User: How can a small binder cover exposed aromatic and aliphatic side chains while also satisfying the charged groups and backbone atoms among them? That is the problem at this site on a response regulator transcription factor from Campylobacter concisus.

The target, possibly one domain of the protein: MKKILLLSSDFEQNVILNASLYRFGFRMIQLKSASEVIKDFECGNRYDLYVFDVKARNLNLDLVKFIRDSQNITPIMLLLDVSVPSVFKRIYYARVNDFIIKPFCPEEFLFHVFRLCKVLLGSKFELKNGLVFDKDS

The starting minibinder: MSDDELLSPGEYPAGDPKTMRRVYKAFKARGINDPDEAYEKLVKLTSKNSGISESSLRKSENFKKTFDILYEVFEELDKN

Backbone model:
């Protein structure tokens, strides 16, 4: 069972993402602040993926730096609210593995999760852009 | 290096800025300087490596936005 930590305070989004992940056997743990993530990490809790919902206007990548300075190589994906060049220059130099620019559909989120968690795509589903994955094979 | 060798299994340039940077530099080294040409080559490369059809990639607003922003950033980085 793959475990995913989501750092986000967007309740409506997080309900949808949790439901999508549950269908594929993932467990999502939600935390609301960077300090909670740091305490959770220091308690020895580990995950297969970190998803950090960040705001471009006040972009703070200190949590990414904390995890990487701890020699942790777990994939980190950012959810971003806007796409501007100055923000992406900072993200490029951060040690993150992936990002998704909002808005996105649940199927696009799942594709990124499957790729980062190296999960075989044996189940069928359809992206808004017509891509189909088959879960039941 | 050939197009078939630009990506390793599991790499997805539109989700990974470091992979996209490497592909971008390879395109520049091959004389692909037009962003529209680079986008079309990226669609083909990504489709072959991921199994996502070219049609699906062209329909993805997220894929296009990601290409556009990373391409702009890389152009700026290389101006120095």

Expert: Burying nonpolar surface generally helps, but buried polar groups need partners to replace water. Every structure and binding outcome here is a computational prediction, and none comes from an assay. All substitutions are in the 80-residue binder, and residues numbered above 80 are the target's. Each mutant is compared with the parent sequence, the best design so far.

User: What does N49H+T66S do to the interaction with the target?

Expert: It tightens the predicted interaction, and both substitutions enter the parent sequence. Position 49 in helix 2 has no lasting target contact either way, while S66 in helix 4 rests on target F99 as threonine does. These contacts do not explain the gain.

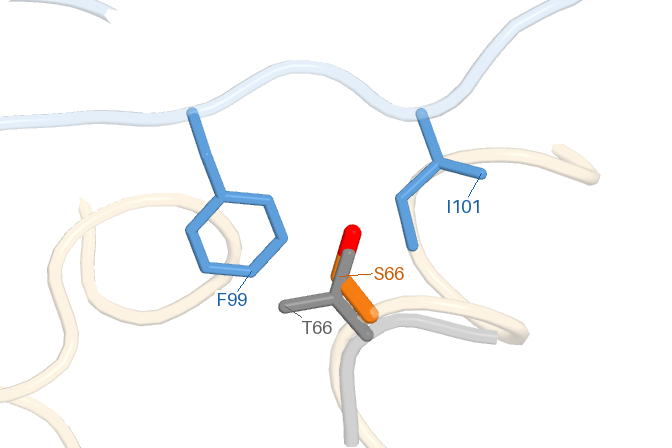
T66S near target F99 and I101, with the old side chain gray, the new one orange and target residues blue. In every panel, a dashed line is a polar contact in that particular model; the text counts only contacts that most of the models share.

User: How does G10L+S56Y+S60L+E61S affect affinity?

Expert: Predicted affinity increases, and all four are carried forward. In a shifted pose, loop residue L10 reaches target L120. Y56 in helix 3 trades serine's hydrogen bonds for packing against target F111 and N129, and loop residue L60 settles against E108 and F111. Where E61 has no stable contact, S61 hydrogen-bonds to target E108 and the P103 backbone. Covering nonpolar surface and removing an acid near E108 may both help, though no substitution is isolated.

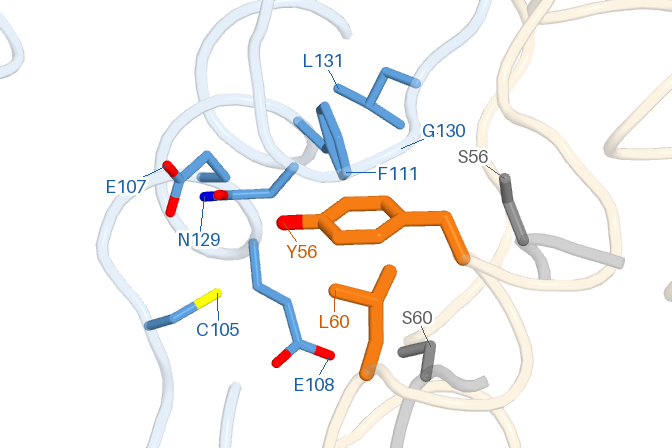
S56Y and S60L with target E108, F111, N129 and L131.

User: Is I52L+S61E affinity-enhancing, affinity-reducing or neutral?

Expert: Strongly affinity-reducing, as modelled. Loop residue 52 keeps target F111 and exchanges L121 for F133. E61 loses serine's hydrogen bonds and only grazes target E108, so repulsion between the acids is a plausible cause.

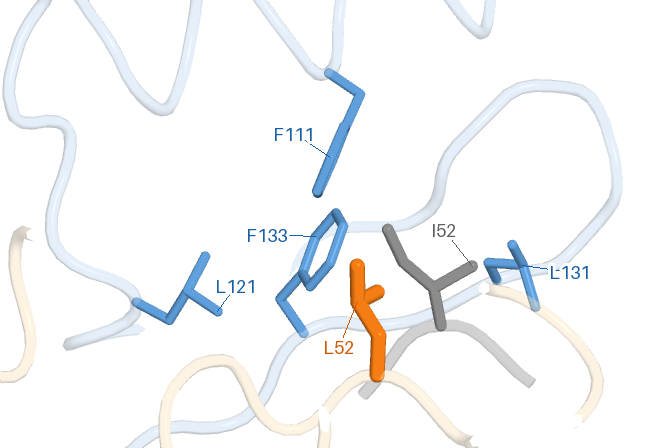
I52L with target F111, L121 and F133.

User: Weaker or stronger: the binder with E11N+P17F?

Expert: Neither, by prediction, so the parent sequence stays. Loop residue N11 just brushes target R115. In helix 1, F17 keeps proline's contacts with target Y92 and F99, adds I91 and N97, and forms a backbone hydrogen bond with N97. Losses elsewhere, including the backbone bond from binder G15 to target F99, may offset this.

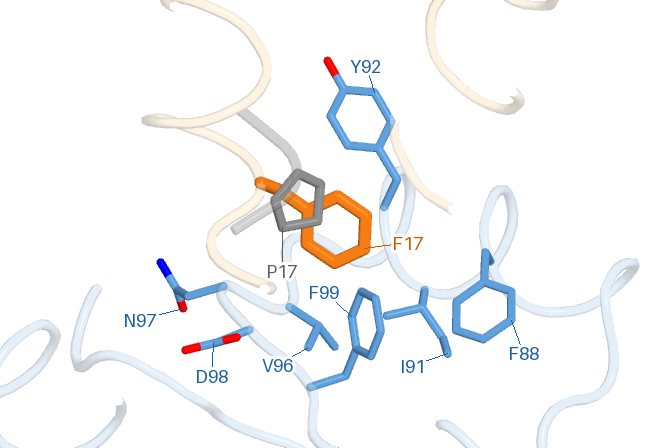
P17F with target I91, Y92, N97 and F99.

User: Hypothetically, would I69T+F74V give a worse binder or a better one?

Expert: Much worse, in the prediction. In helix 4, V74 loses phenylalanine's contact with target Y92. The pose moves, and T69 meets target K89, Y92 and F99 as well as F88. Smaller side chains may fill this aromatic patch poorly, even though T69 touches more of it.

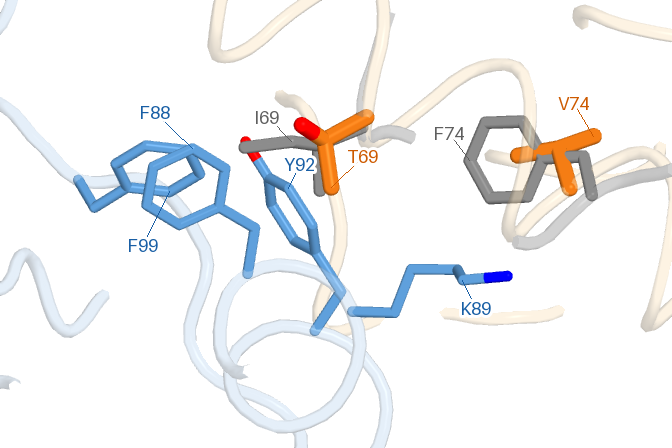
I69T and F74V with target F88, K89, Y92 and F99, the old binder overlaid on the new pose.

User: Say what Y12K+A14E does to the interaction.

Expert: It greatly loosens the modelled interaction. Loop residue Y12 lies against target F111, H112 and R115, whereas K12 leaves the first two and forms a salt bridge with D98. E14 touches F111 but loses alanine's backbone bond to H112, and the binder shifts. The new charge pair apparently cannot replace the loop's original fit.

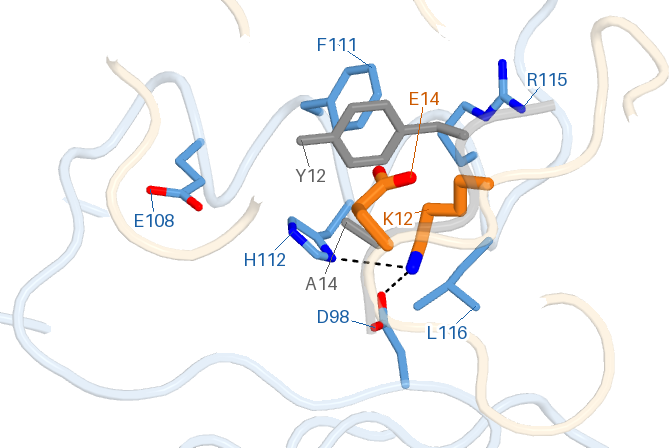
Y12K and A14E with target D98, F111, H112 and R115.

User: Evaluate the effect of Y56W+E76Q on affinity.

Expert: Computed affinity falls sharply. Y56 contacts target F111, N129 and L131, but W56 merely skims G130, suggesting that the larger ring does not fit. Position 76 in helix 4 gains only a faint contact with target K89.

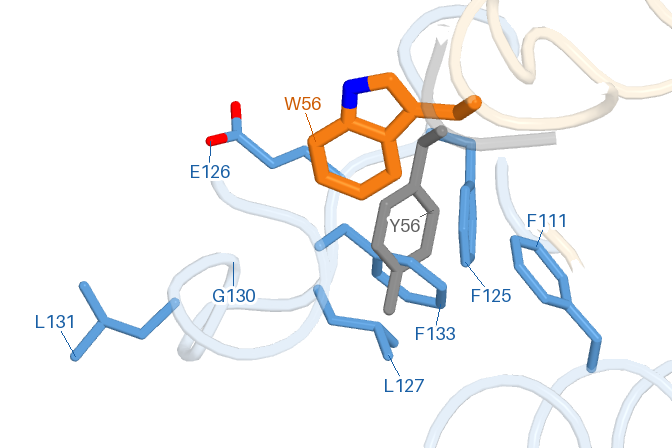
Y56W with target F111, G130 and L131.

User: How would you classify the Y56S+N62Q mutant?

Expert: Affinity-reducing, by prediction. S56 retains target L131 but gives up F111 and N129. In helix 4, Q62 preserves asparagine's hydrogen bonds while losing its packing against target I101. Either loss could matter.

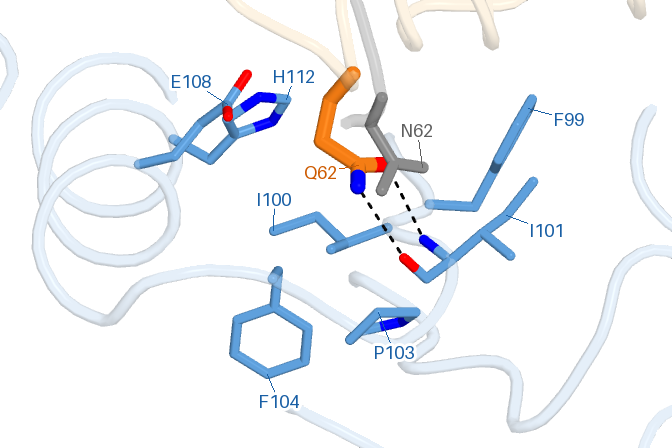
N62Q with target I100, I101 and E108.

User: Is binding weaker or stronger with R21M+G51Y+I52Y+N62G?

Expert: It is predicted to be far weaker, and no reliable pose emerges. In the parent sequence, R21 in helix 1 touches target Y92, loop residue G51 grazes V132 and F133, I52 meets F111 and L121, and N62 bonds to I101 and E108. Crowding by the tyrosines or loss of the asparagine's amide might be responsible.

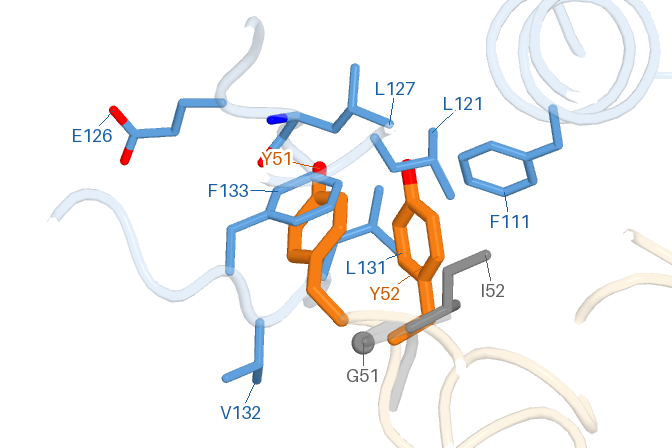
I52Y and G51Y overlaid on the earlier pose, with target F111, L121, V132 and F133.

User: Would the R21L+K65I mutant be worse at holding the target, or better?

Expert: Much worse, as computed, with the binder's placement uncertain. R21 normally lies against target Y92, and K65 in helix 4 against I101. Their long, flexible chains may fit where branched ones cannot.

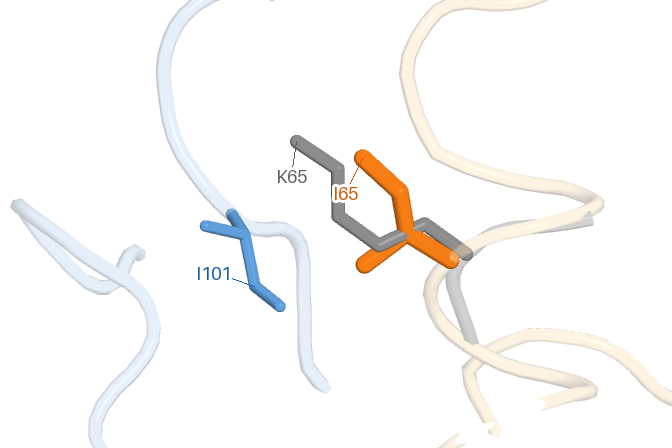
K65I overlaid on the earlier pose, with target I101.

User: What happens to the interaction with E11D+Y56S+S61E+L77I?

Expert: It loosens greatly in the prediction, and the pose changes. D11 scarcely reaches target R115, and I77 in helix 4 keeps leucine's contacts with Y92 and Y93. The likelier causes are S56 leaving target F111 and E61 forfeiting the bonds to P103 and E108.

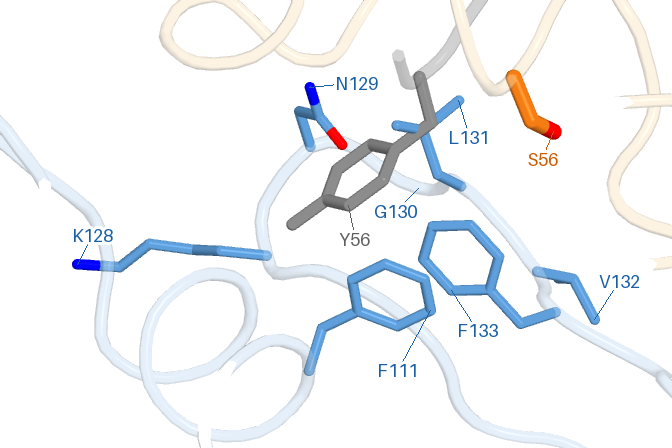
Y56S with target F111, N129, L131 and V132.

User: What is the effect of L10G+A14F+S61T+K65R on affinity?

Expert: Expected affinity decreases. G10 loses target L120, and F14 exchanges a backbone bond for packing against F111 and H112. T61 retains only the bond from its backbone to target E108, while R65 still meets I101. Threonine's extra methyl may misalign its hydroxyl, but its share of the loss is unknown.

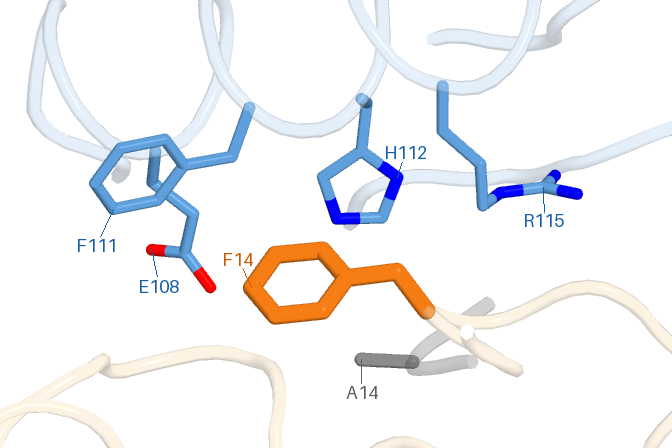
A14F with target F111, H112 and R115.

User: Does L60E+E76R enhance affinity, reduce it or leave it alone?

Expert: It greatly reduces predicted affinity, leaving no trustworthy pose. L60 sits against target E108 and F111, so glutamate would plausibly bring like charges together and remove nonpolar cover. E76 has no persistent contact in the parent sequence, although arginine there might repel target K89.

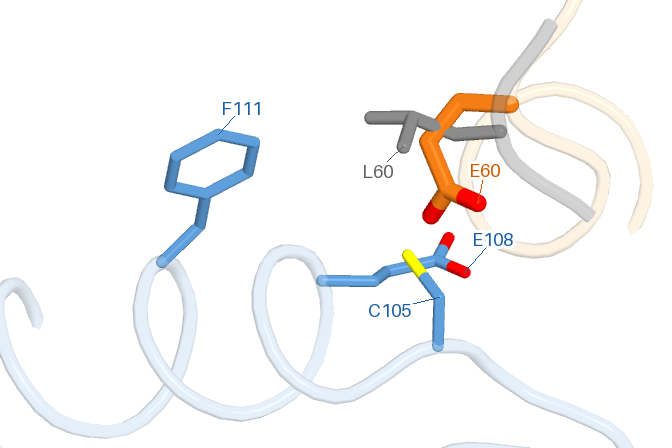
L60E overlaid on the earlier pose, with target C105, E108 and F111.

User: Weaker or stronger with K65F+L70V?

Expert: Far weaker, by prediction, and the new contacts cannot be read reliably. In helix 4, K65 ordinarily meets target I101 and L70 meets F99. A rigid ring could crowd the first, and valine could fall short of the second.

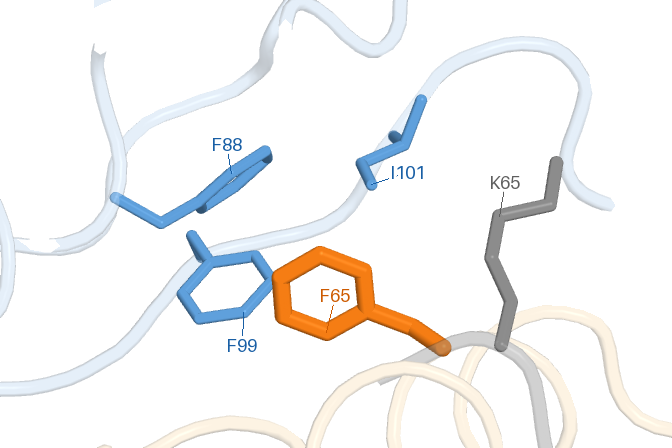
K65F overlaid on the earlier pose, with target F88, F99 and I101.

User: Hypothetically, is the binder worse or better with G15V+N62L?

Expert: Modelled binding is much worse, with no dependable pose. In the parent sequence, loop residue G15 and N62 hydrogen-bond to the backbone of a target strand, at F99 and I101 respectively. Valine may distort the loop, and leucine's side chain cannot hydrogen-bond.

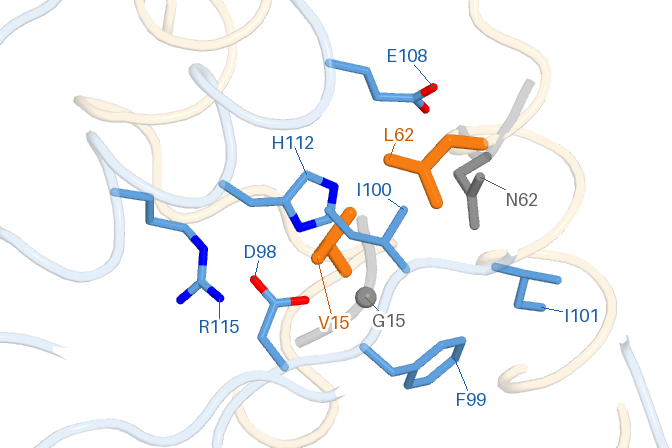
N62L and G15V overlaid on the earlier pose, with target F99, I101 and E108.

User: What does L10W+S61E+F63H+V73W do to the interaction?

Expert: It severely loosens the predicted interaction and leaves the pose unresolved. Beforehand, L10 touches target L120, while in helix 4 F63 grazes E108 and V73 meets F88. The tryptophans may be too bulky, and E61 again removes the serine that pairs with target E108.

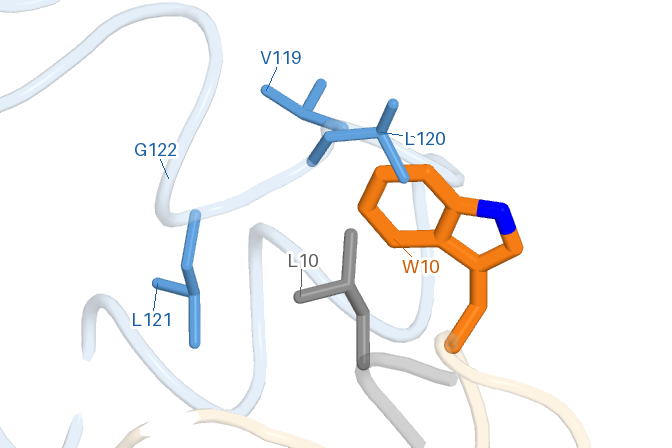
L10W overlaid on the earlier pose, with target V119, L120 and L121.

User: Evaluate what P17F+P35K does to affinity.

Expert: Predicted affinity increases, and both join the parent sequence. F17 again adds target I91 and N97 to proline's contacts, with a backbone bond to N97, as binder G15 loses its bond to F99. Position 35 in helix 2 has no steady contact before or after. Since E11N+P17F is neutral, the accompanying substitution seems to matter: N11 may cost something, or K35 may help indirectly.

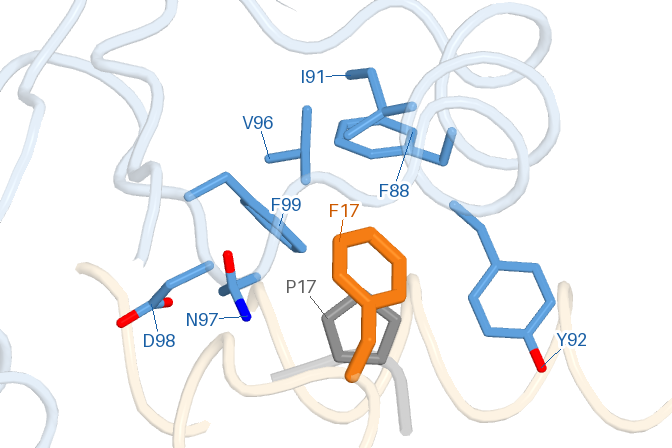
P17F with target I91, Y92, N97 and F99.

User: Classify P13V+D16Y by its effect on affinity.

Expert: Affinity-reducing, as computed, so neither is kept. In the loop, V13 loses proline's light touch on target R115. Y16 lies against R115 and L116 but lacks aspartate's salt bridge to R115, which may be worth more than the added packing.

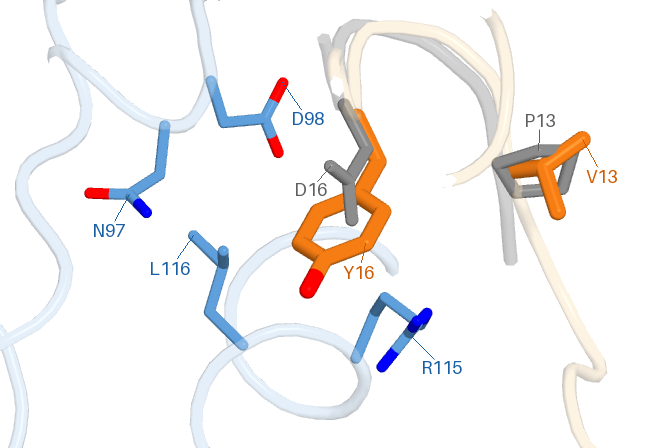
D16Y and P13V with target D98, R115 and L116.

User: Which design comes out best overall?

Expert: The one carrying G10L+P17F+P35K+N49H+S56Y+S60L+E61S+T66S, which has a confidently modelled interface and is predicted to bind far better than the start.

Its sequence: MSDDELLSPLEYPAGDFKTMRRVYKAFKARGINDKDEAYEKLVKLTSKHSGISESYLRKLSNFKKSFDILYEVFEELDKN

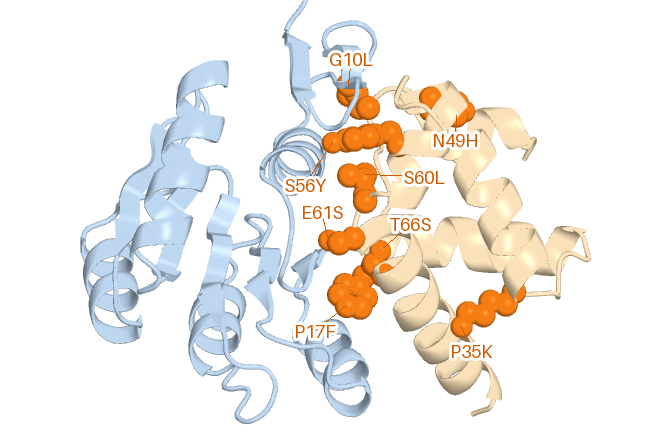
The final complex, with the target pale blue, the binder pale orange and side chains that differ from the start as orange spheres.

User: What does this target want from a binder?

Expert: The predictions favor nonpolar cover over two patches. Binder Y12, I52, Y56 and L60 gather around target F111, with L10 on L120. Binder F17, I69, L70 and L77 cover target F88, I91, Y92, Y93 and F99. They also favor compact polar residues, S61 and N62, bonding to target E108 and nearby backbone, and an acid at 16 facing R115. Slender K65 lies against target I101, and E76 pairs with K89 in the final model.

They disfavor glutamate at 60 or 61, serine or tryptophan at 56, and replacing Y12 or N62. Mutants with isoleucine or phenylalanine at 65, or smaller residues at 69, 70 and 74, also fare poorly. Because the substitutions come in groups, each of these preferences remains an inference.